A phenylalanine on one of the target's helices offers its aromatic ring to the binder, with methionines, serines and glutamates around it. The target is a dinitrogenase iron-molybdenum cofactor biosynthesis domain-containing protein from a Candidatus Bathyarchaeota archaeon, and the binder is a nanobody. Every structure and outcome here comes from computation, and no affinity has been measured.

Target sequence: MAEKPFKRIVIPVLNDAGMNSQVSEHFGRAPYFAVVDINREGTVAKFQMVPNRSEHFGGFGKPPEKIMELNPDAVVTYGMGPRALSMFQSFRIAVLKTVASTVGEVVEAYKRNELEELTEGCREARHL

Starting nanobody: EVQLVESGGGLVQAGGSLRLFCAASGFTFNAILDAWLRQAPGKRREWVALINSDGNTGYADSVKDRFTISRDNAKNTVSLQMNSLKPEDTAIYFCARLSPDYRALWGQGTQVTVSS

The predicted pose of the binder on its target:
């Protein structure tokens, strides 16, 4: 059986507007996740909007756990605290930094390999 | 040193059941999260099931309603009951435990092979 030739990125967003959904500044309190499967040619093979059903939204479980359940290759965010970053890295999920405003812009930046991977427990130098 | 050891893997016919166990040898700690993952040949490792410190569980869509993760705090073990097994469930199954410092310990894996 052939291996699926796509990468899955998860983008925490403020609204359910498809590719026009606005990227959330805080990944854990985003009401939705945009789930984007991108093939080797850089084309979106599958797209879906998933409600954040974590404890912040009347459900169960922490936001990083809900994201992990989506089987992402990467999570795209403006920034992330060191605990969540360490958790994702320990489970081999990349965390990519964006300054883009919409899902569509994130997808274009991803296709051009313009999203920088966070590799430190805290990206700010003030941590010891 | 704490090590995680999986057991219960093996060869089973499609439609059958297996129960995997994950035990910590040596010192143990309060886990933030326990998980089962699997990796089939030539595929990326994927999440199968998780259980957090509050007892909340989550499952991959492909195993939902067939697999059940559970934790025995007294024995410090985590298990995965796998029912209605399909050939596509064939993989090496790993357990992982997220420590309080948010770093994961991994087991070495146990092979599950489901024949048609």
């Amino acid at each position: 059986m052939a291996e699926k030739p796509f990468k899955r990125i998860v983008i925490p967003v403020l609204n359910d507007a498809g590719m026009n959904s606005q990227v959330s500044e805080h990944f854990g309190r985003a009401p939705y996740f945009a789930v984007v499967d991108i093939n080797r040619e850089g084309t979106v093979a599958k797209f879906q909007m998933v409600p954040n059903r974590s404890e912040h939204f009347g459900g169960f479980g922490k936001p990083p756990e809900k994201i992990m359940e989506l089987n992402p290759d990467a999570v795209v965010t403006y920034g992330m605290g060191p605990r969540a970053l360490s958790m994702f890295q320990s489970f081999r999920i990349a965390v990519l930094k964006t300054v883009a405003s919409t899902v569509g812009e994130v997808v274009e930046a991803y296709k051009r390999n313009e999203l920088e991977e966070l590799t430190e427990g805290c990206r700010e130098a003030r941590h010891l | 040193e704490v090590q995680l050891v999986e057991s219960g893997g093996g060869l089973v016919q499609a439609g059958g059941s297996l129960r995997l166990f994950c035990a910590a040898s040596g010192f143990t700690f309060n886990a933030i999260l326990d998980a089962w993952l699997r990796q089939a040949p030539g595929k990326r490792r994927e999440w199968v099931a998780l259980i957090n410190s509050d007892g909340n569980t989550g499952y991959a869509d492909s195993v939902k309603d067939r697999f059940t993760i559970s934790r025995d705090n007294a024995k410090n073990t985590v298990s995965l009951q796998m029912n209605s097994l399909k050939p596509e469930d064939t993989a090496i199954y790993f357990c992982a435990r997220l420590s309080p410092d948010y770093r994961a310990l991994w087991g070495q894996g146990t092979q599950v092979t489901v024949s048609s």

Residues are numbered sequentially along each chain, without an antibody numbering scheme. At the start, the target's F91 meets the nanobody's L33, L37, A96, A104 and W106. CDR2 reaches the target's E65 and F60, CDR3 lies along R83, S86 and M87, and framework R44 forms a salt bridge with the target's D73. Each trial mutates the best design so far, called the baseline, and is compared with it.

## Trial 1: A35V

A35V, in CDR1, is predicted to stabilize the complex. Alanine makes no lasting contact with the target, whereas valine reaches F91. The nanobody's L98 also gains contact with that ring and L50 with the target's E69, although L37 loses F91. The extra methyl groups probably fill spare room beside the hydrophobic ring. V35 enters the baseline.

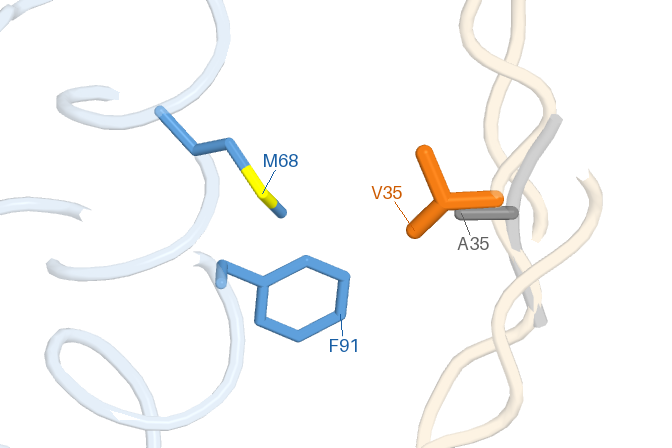
A35V beside the target's M68 and F91, with the old side chain in gray, the new one in orange and target residues in blue. The close-ups each come from a single predicted structure, whose polar contacts are dashed; only those that persist from model to model count as bonds in the text.

## Trial 2: A96V and A104S

Together, the CDR3 mutations A96V and A104S are predicted to be very harmful. V96 still touches the target's F91. A104 had rested against S90 and F91, with a hydrogen bond from its backbone to S90, but S104 only grazes S90. Framework R45 also loses its contacts with F91 and R92. Crowding or added polarity near the ring could be responsible, and this pair cannot separate the two. Neither mutation is kept.

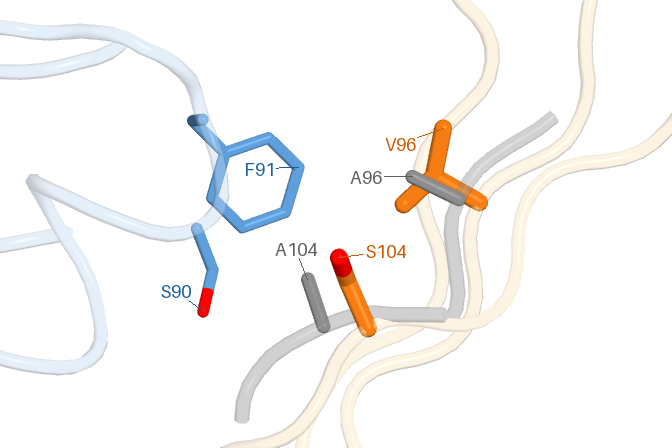
A96V and A104S with the target's S90 and F91.

## Trial 3: A104D

A104D underperforms severely in silico. The variant cannot be placed on the target with confidence, so its contacts are unknown. Alanine fits closely against the target's S90 and F91, and a carboxylate there would probably have to shed water with no positive partner to compensate. Alanine stays.

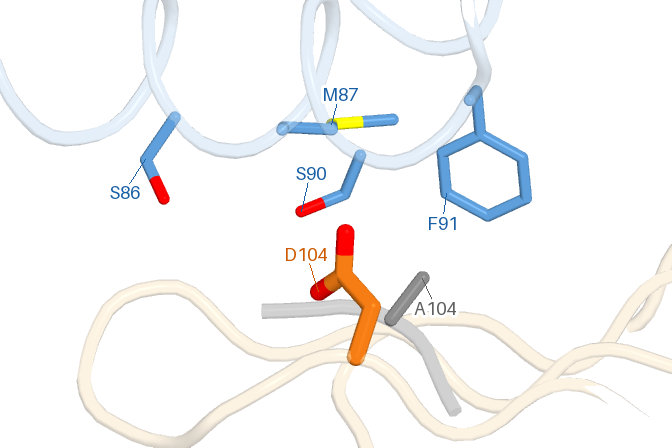
A104D laid onto the baseline's pose, with the target's S86, M87, S90 and F91.

## Trial 4: L50I

In CDR2, L50I is predicted to destabilize the complex. Both leucine and isoleucine lie against the target's E69, so the contacts do not explain the difference. Isoleucine branches closer to the backbone and may fit less comfortably. The baseline retains leucine.

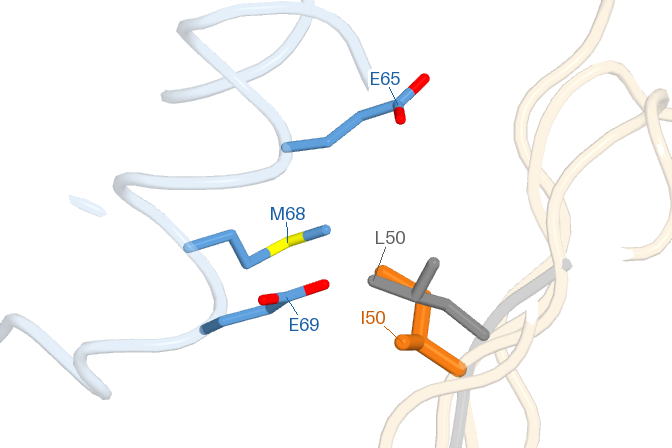
L50I near the target's E65, M68 and E69.

## Trial 5: G58S and R103K

G58S in CDR2, combined with R103K in CDR3, outperforms the baseline in silico by a wide margin. G58 only brushes the target's E69, while serine donates a hydrogen bond to it. Lysine at 103, like arginine, just skims S86 and S90. Framework W106 gains contact with the target's R92, and R45 loses its hydrogen bond to the F91 backbone.

A small hydroxyl suits a carboxylate, making S58 the more obvious explanation, but neither mutation is tested alone. Both are carried forward.

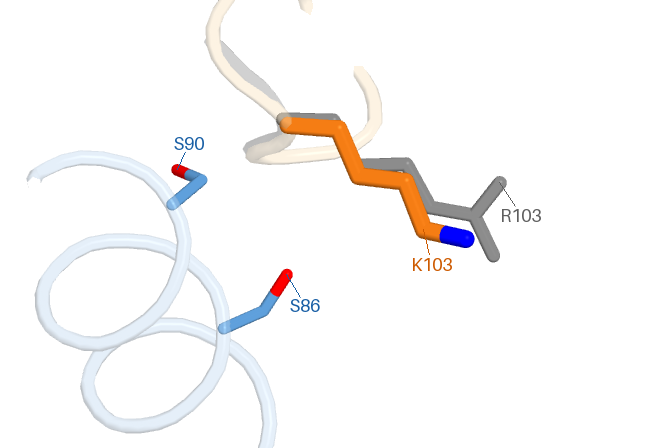
R103K beside the target's S86 and S90.

## Trial 6: L98W

The CDR3 mutation L98W is predicted to destabilize the complex greatly. Tryptophan touches the target's M87 and F91, as leucine does, but the nanobody's A104 loses contact with F91. The bulky indole appears to displace a useful neighbor, and the return of the R45 hydrogen bond does not make up for it. L98 remains.

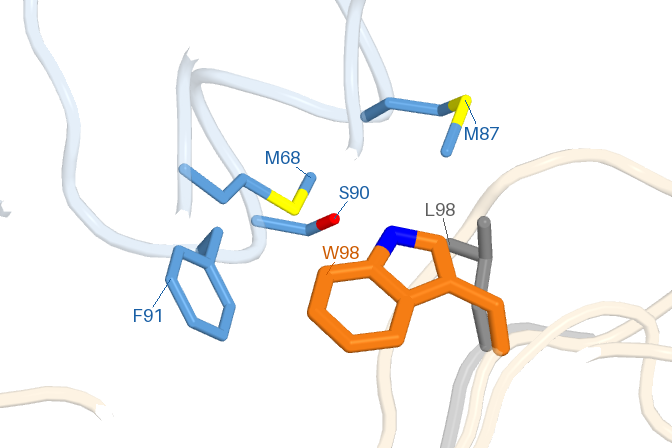
L98W among the target's M68, M87, S90 and F91.

## Trial 7: L50P

L50P is predicted to be harmful. Proline hardly reaches the target's E69, which leucine rests against. N52 loses its hydrogen bond to E65, and L33 leaves M68 and F91, though framework W47 picks up both. Proline restricts the backbone and lacks an amide hydrogen, so it may distort this part of CDR2. The mutation is dropped.

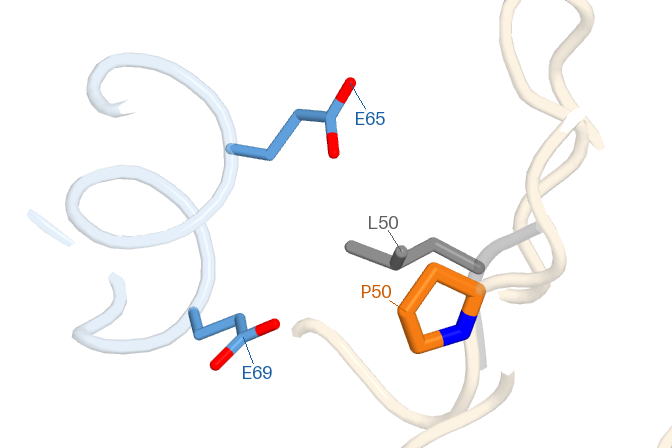
L50P with the target's E65 and E69.

## Trial 8: S58R and K103T

With S58R and K103T, the design underperforms in silico. Arginine replaces serine's hydrogen bond to the target's E69 with a salt bridge, but it also brings positive charge close to the target's K66. T103 is as peripheral as lysine, and L33 loses M68 and F91. Repulsion or bulk may offset the salt bridge, although a cost from K103T cannot be excluded. The baseline stands.

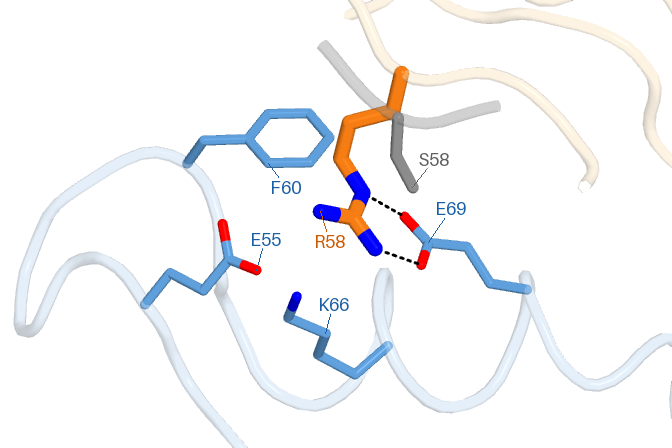
S58R with the target's E55, F60, K66 and E69.

## Trial 9: A104S

On its own, A104S is predicted to be very harmful. Serine hydrogen bonds to both the side chain and backbone of the target's S90 and still touches F91. However, alanine's backbone hydrogen bond disappears, L33 loses M68 and F91, and W106 loses R92. Even a hydroxyl seems enough to disturb this close fit. The result suggests that A104S could account for the loss in trial 2, leaving the effect of A96V unknown. A104 is retained.

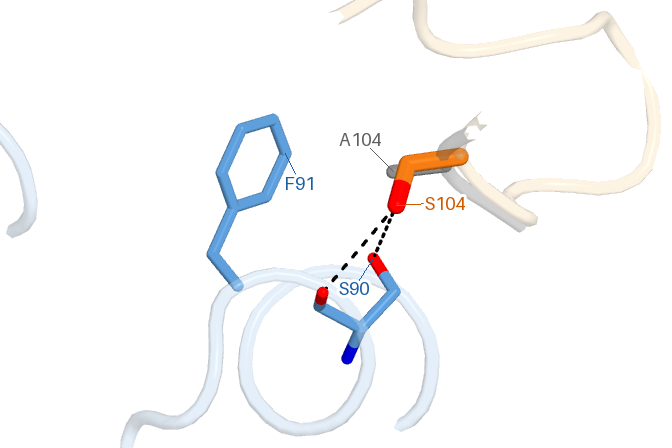
A104S beside the target's S90 and F91.

## Trial 10: L50W and N52G

The CDR2 pair L50W and N52G is predicted to destabilize the complex. Tryptophan spreads across the target's F60, G61 and E65 and hydrogen bonds to E69. Glycine, meanwhile, gives up asparagine's hydrogen bond and close contact with E65, and L33 loses M68 and F91. The larger footprint at 50 may not repay these losses, but the two mutations cannot be judged separately. Both are discarded.

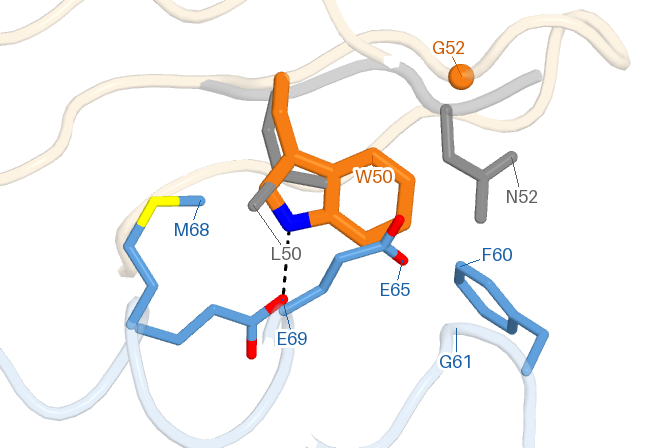
L50W and N52G with the target's F60, G61, E65, M68 and E69.

## Trial 11: V35L and L50N

Combining V35L with L50N underperforms in silico. L35 keeps contact with the target's F91 and adds M68, while N50 trades leucine's nonpolar contact with E69 for a hydrogen bond. Yet L33 loses M68 and F91, and N52 loses its hydrogen bond to E65. The new interactions seem to displace existing ones, and either mutation could be the cause. V35 and L50 stay.

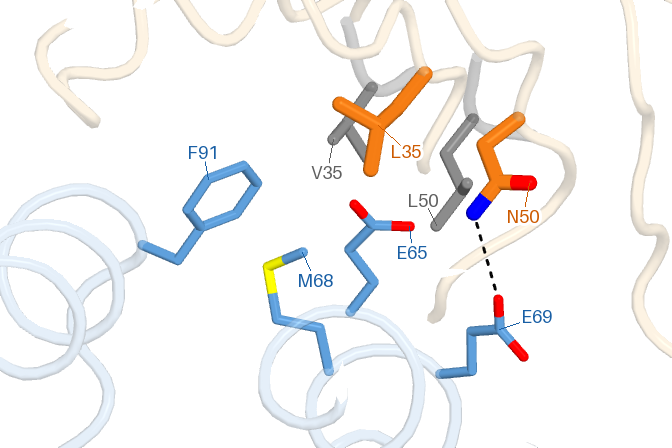
V35L and L50N with the target's E65, M68, E69 and F91.

## Trial 12: L50I

L50I, now on the baseline containing S58 and K103, is again predicted to be harmful. Here isoleucine makes only glancing contact with the target's E65 and E69, where leucine sits firmly against E69. A loss in both backgrounds suggests that shape matters at this position as well as hydrophobicity. Leucine is kept.

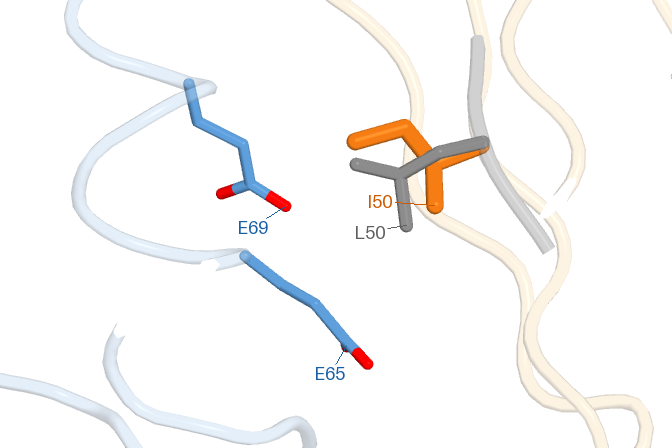
L50I beside the target's E65 and E69.

## Trial 13: A104L

A104L is predicted to destabilize the complex severely. Leucine touches the target's S90 and F91, but the backbone hydrogen bond to S90 is gone, and the nanobody's A96 and L98 both lose F91. Charged, polar and hydrophobic replacements all do badly at 104, and all are larger than alanine. Lack of room is the simplest shared explanation. The baseline is unchanged.

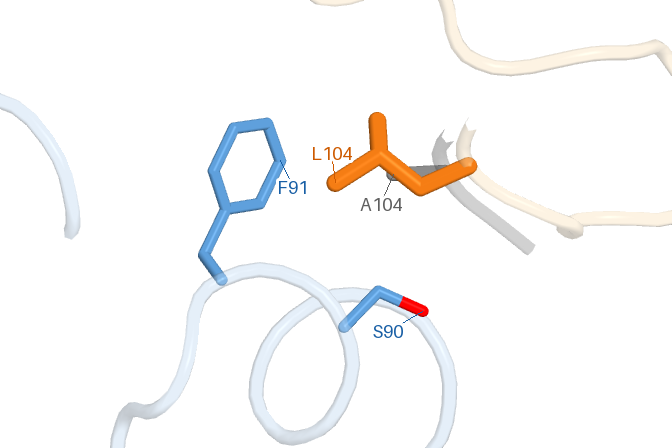
A104L against the target's S90 and F91.

## Trial 14: L33Y

In CDR1, L33Y falls far short of the baseline in silico. Tyrosine keeps leucine's contacts with the target's E65, M68 and F91, but N52 separates from E65 and L50 from E69. The large ring probably pushes CDR2 away from these glutamates. Tyrosine is not adopted.

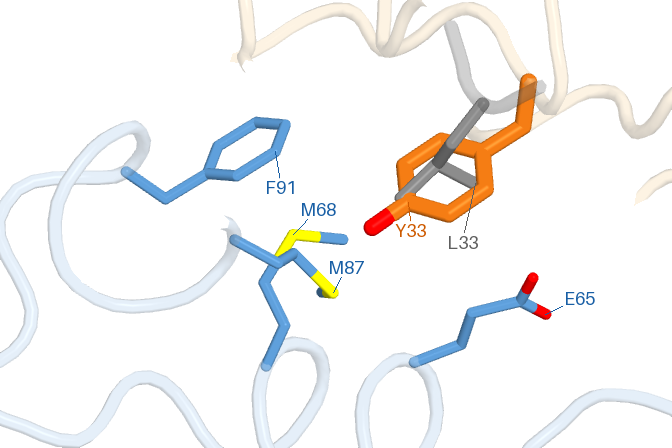
L33Y among the target's E65, M68, M87 and F91.

## Trial 15: L33M

L33M is predicted to be harmful, though less so than tyrosine. Methionine also touches the target's E65, M68 and F91, and V35 gains M68, so the contacts offer no clear reason. A flexible, unbranched chain may fill the space less well than leucine. L33 stays.

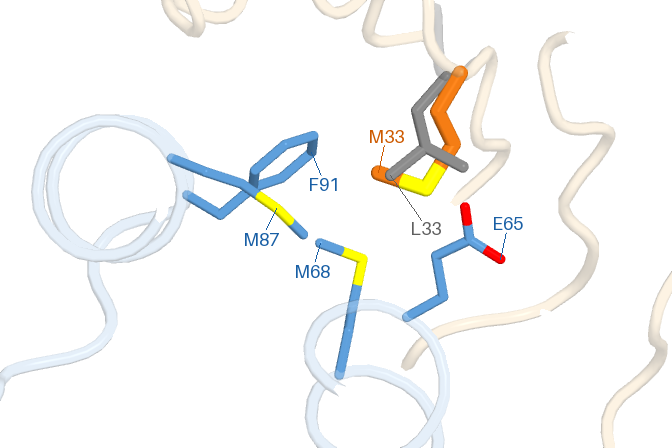
L33M among the target's E65, M68, M87 and F91.

## Trial 16: Y102N

The CDR3 mutation Y102N underperforms in silico. Asparagine preserves the contact with the target's R83 and the hydrogen bond from the nanobody's backbone to S86, and it adds a bond between the two backbones at M87. Contact with the target's M68 shifts from L33 to V35. Tyrosine's broad ring may simply be a better partner for arginine than a small amide is. Y102 is retained.

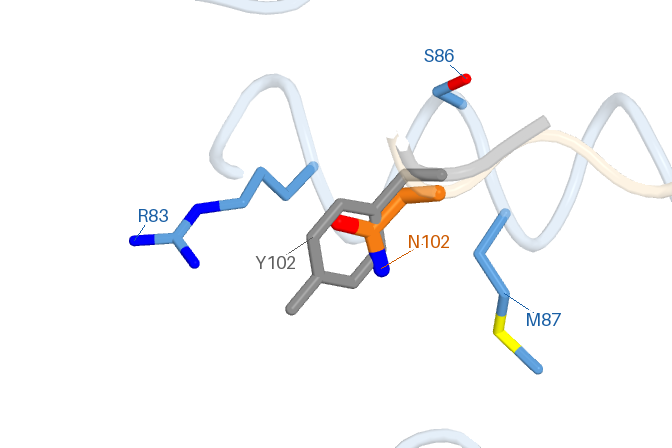
Y102N with the target's R83, S86 and M87.

## Trial 17: N56I

N56I, in CDR2, is predicted to be harmless, performing about as well as the baseline. Isoleucine lies against the target's F60 just as asparagine does, and a backbone hydrogen bond appears between framework G42 and the target's E3. F60 belongs to a loop and may be too exposed to reward extra hydrophobicity. With no clear gain, the baseline keeps N56.

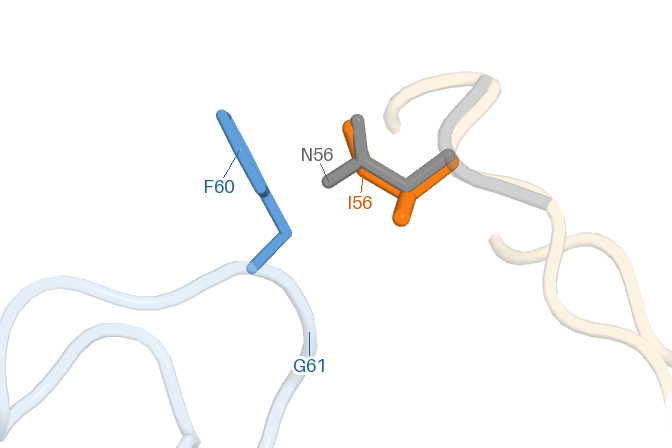
N56I near the target's F60 and G61.

## Trial 18: D101S and Y102G

Pairing D101S with Y102G in CDR3 is predicted to be very harmful. Position 101 only grazes the target's S86 with either residue. G102 keeps the backbone hydrogen bond to S86 and adds one to M87, but it loses R83. L33 and L98 also lose F91. Removing the ring and loosening the loop would fit these changes, though D101S may contribute. Neither mutation is kept.

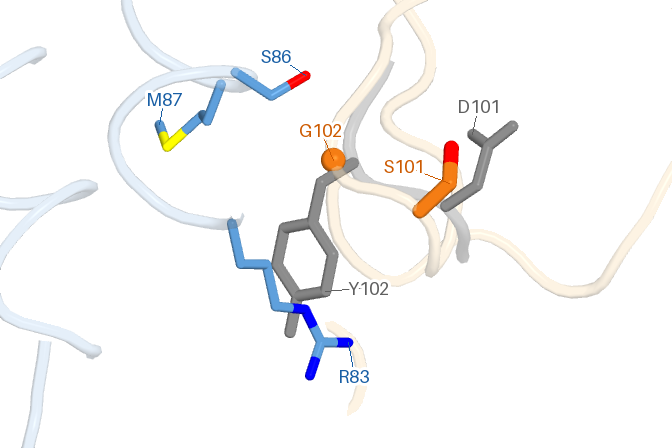
D101S and Y102G with the target's R83, S86 and M87.

## What the target wants

The best design is the baseline from trial 5, carrying A35V, G58S and R103K. It greatly outperforms the starting nanobody in silico, and its interface is predicted with confidence.

Final nanobody: EVQLVESGGGLVQAGGSLRLFCAASGFTFNAILDVWLRQAPGKRREWVALINSDGNTSYADSVKDRFTISRDNAKNTVSLQMNSLKPEDTAIYFCARLSPDYKALWGQGTQVTVSS

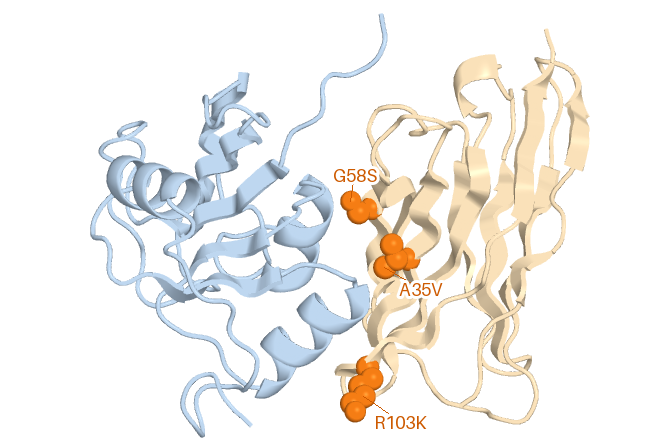
The final complex, with the target in pale blue, the nanobody in pale orange and side chains that differ from the start as orange spheres.

The predictions favor a close, nonpolar enclosure for the target's F91, built from the nanobody's L33, V35, A96, L98, A104 and W106. Size matters at the positions tested: valine is preferred to alanine at 35, leucine suits 33 and 98, and 104 is best left as alanine, with its backbone bonded to the target's S90.

At the target's E65 and E69, the favored design offers neutral hydrogen bond donors, N52 and S58, with leucine at 50. The support for S58 is shared with K103. Tyrosine is preferred at 102, against the target's R83, while position 56 accepts either asparagine or isoleucine beside F60. The framework salt bridge from R44 to the target's D73 persists, but its value is untested.

The predictions argue against aromatic bulk at 33 or 98, anything larger than alanine at 104, isoleucine or proline at 50, and loss of the ring at 102. A new hydrogen bond or salt bridge does not ensure a predicted gain, especially when it comes with lost contacts around the target's F91.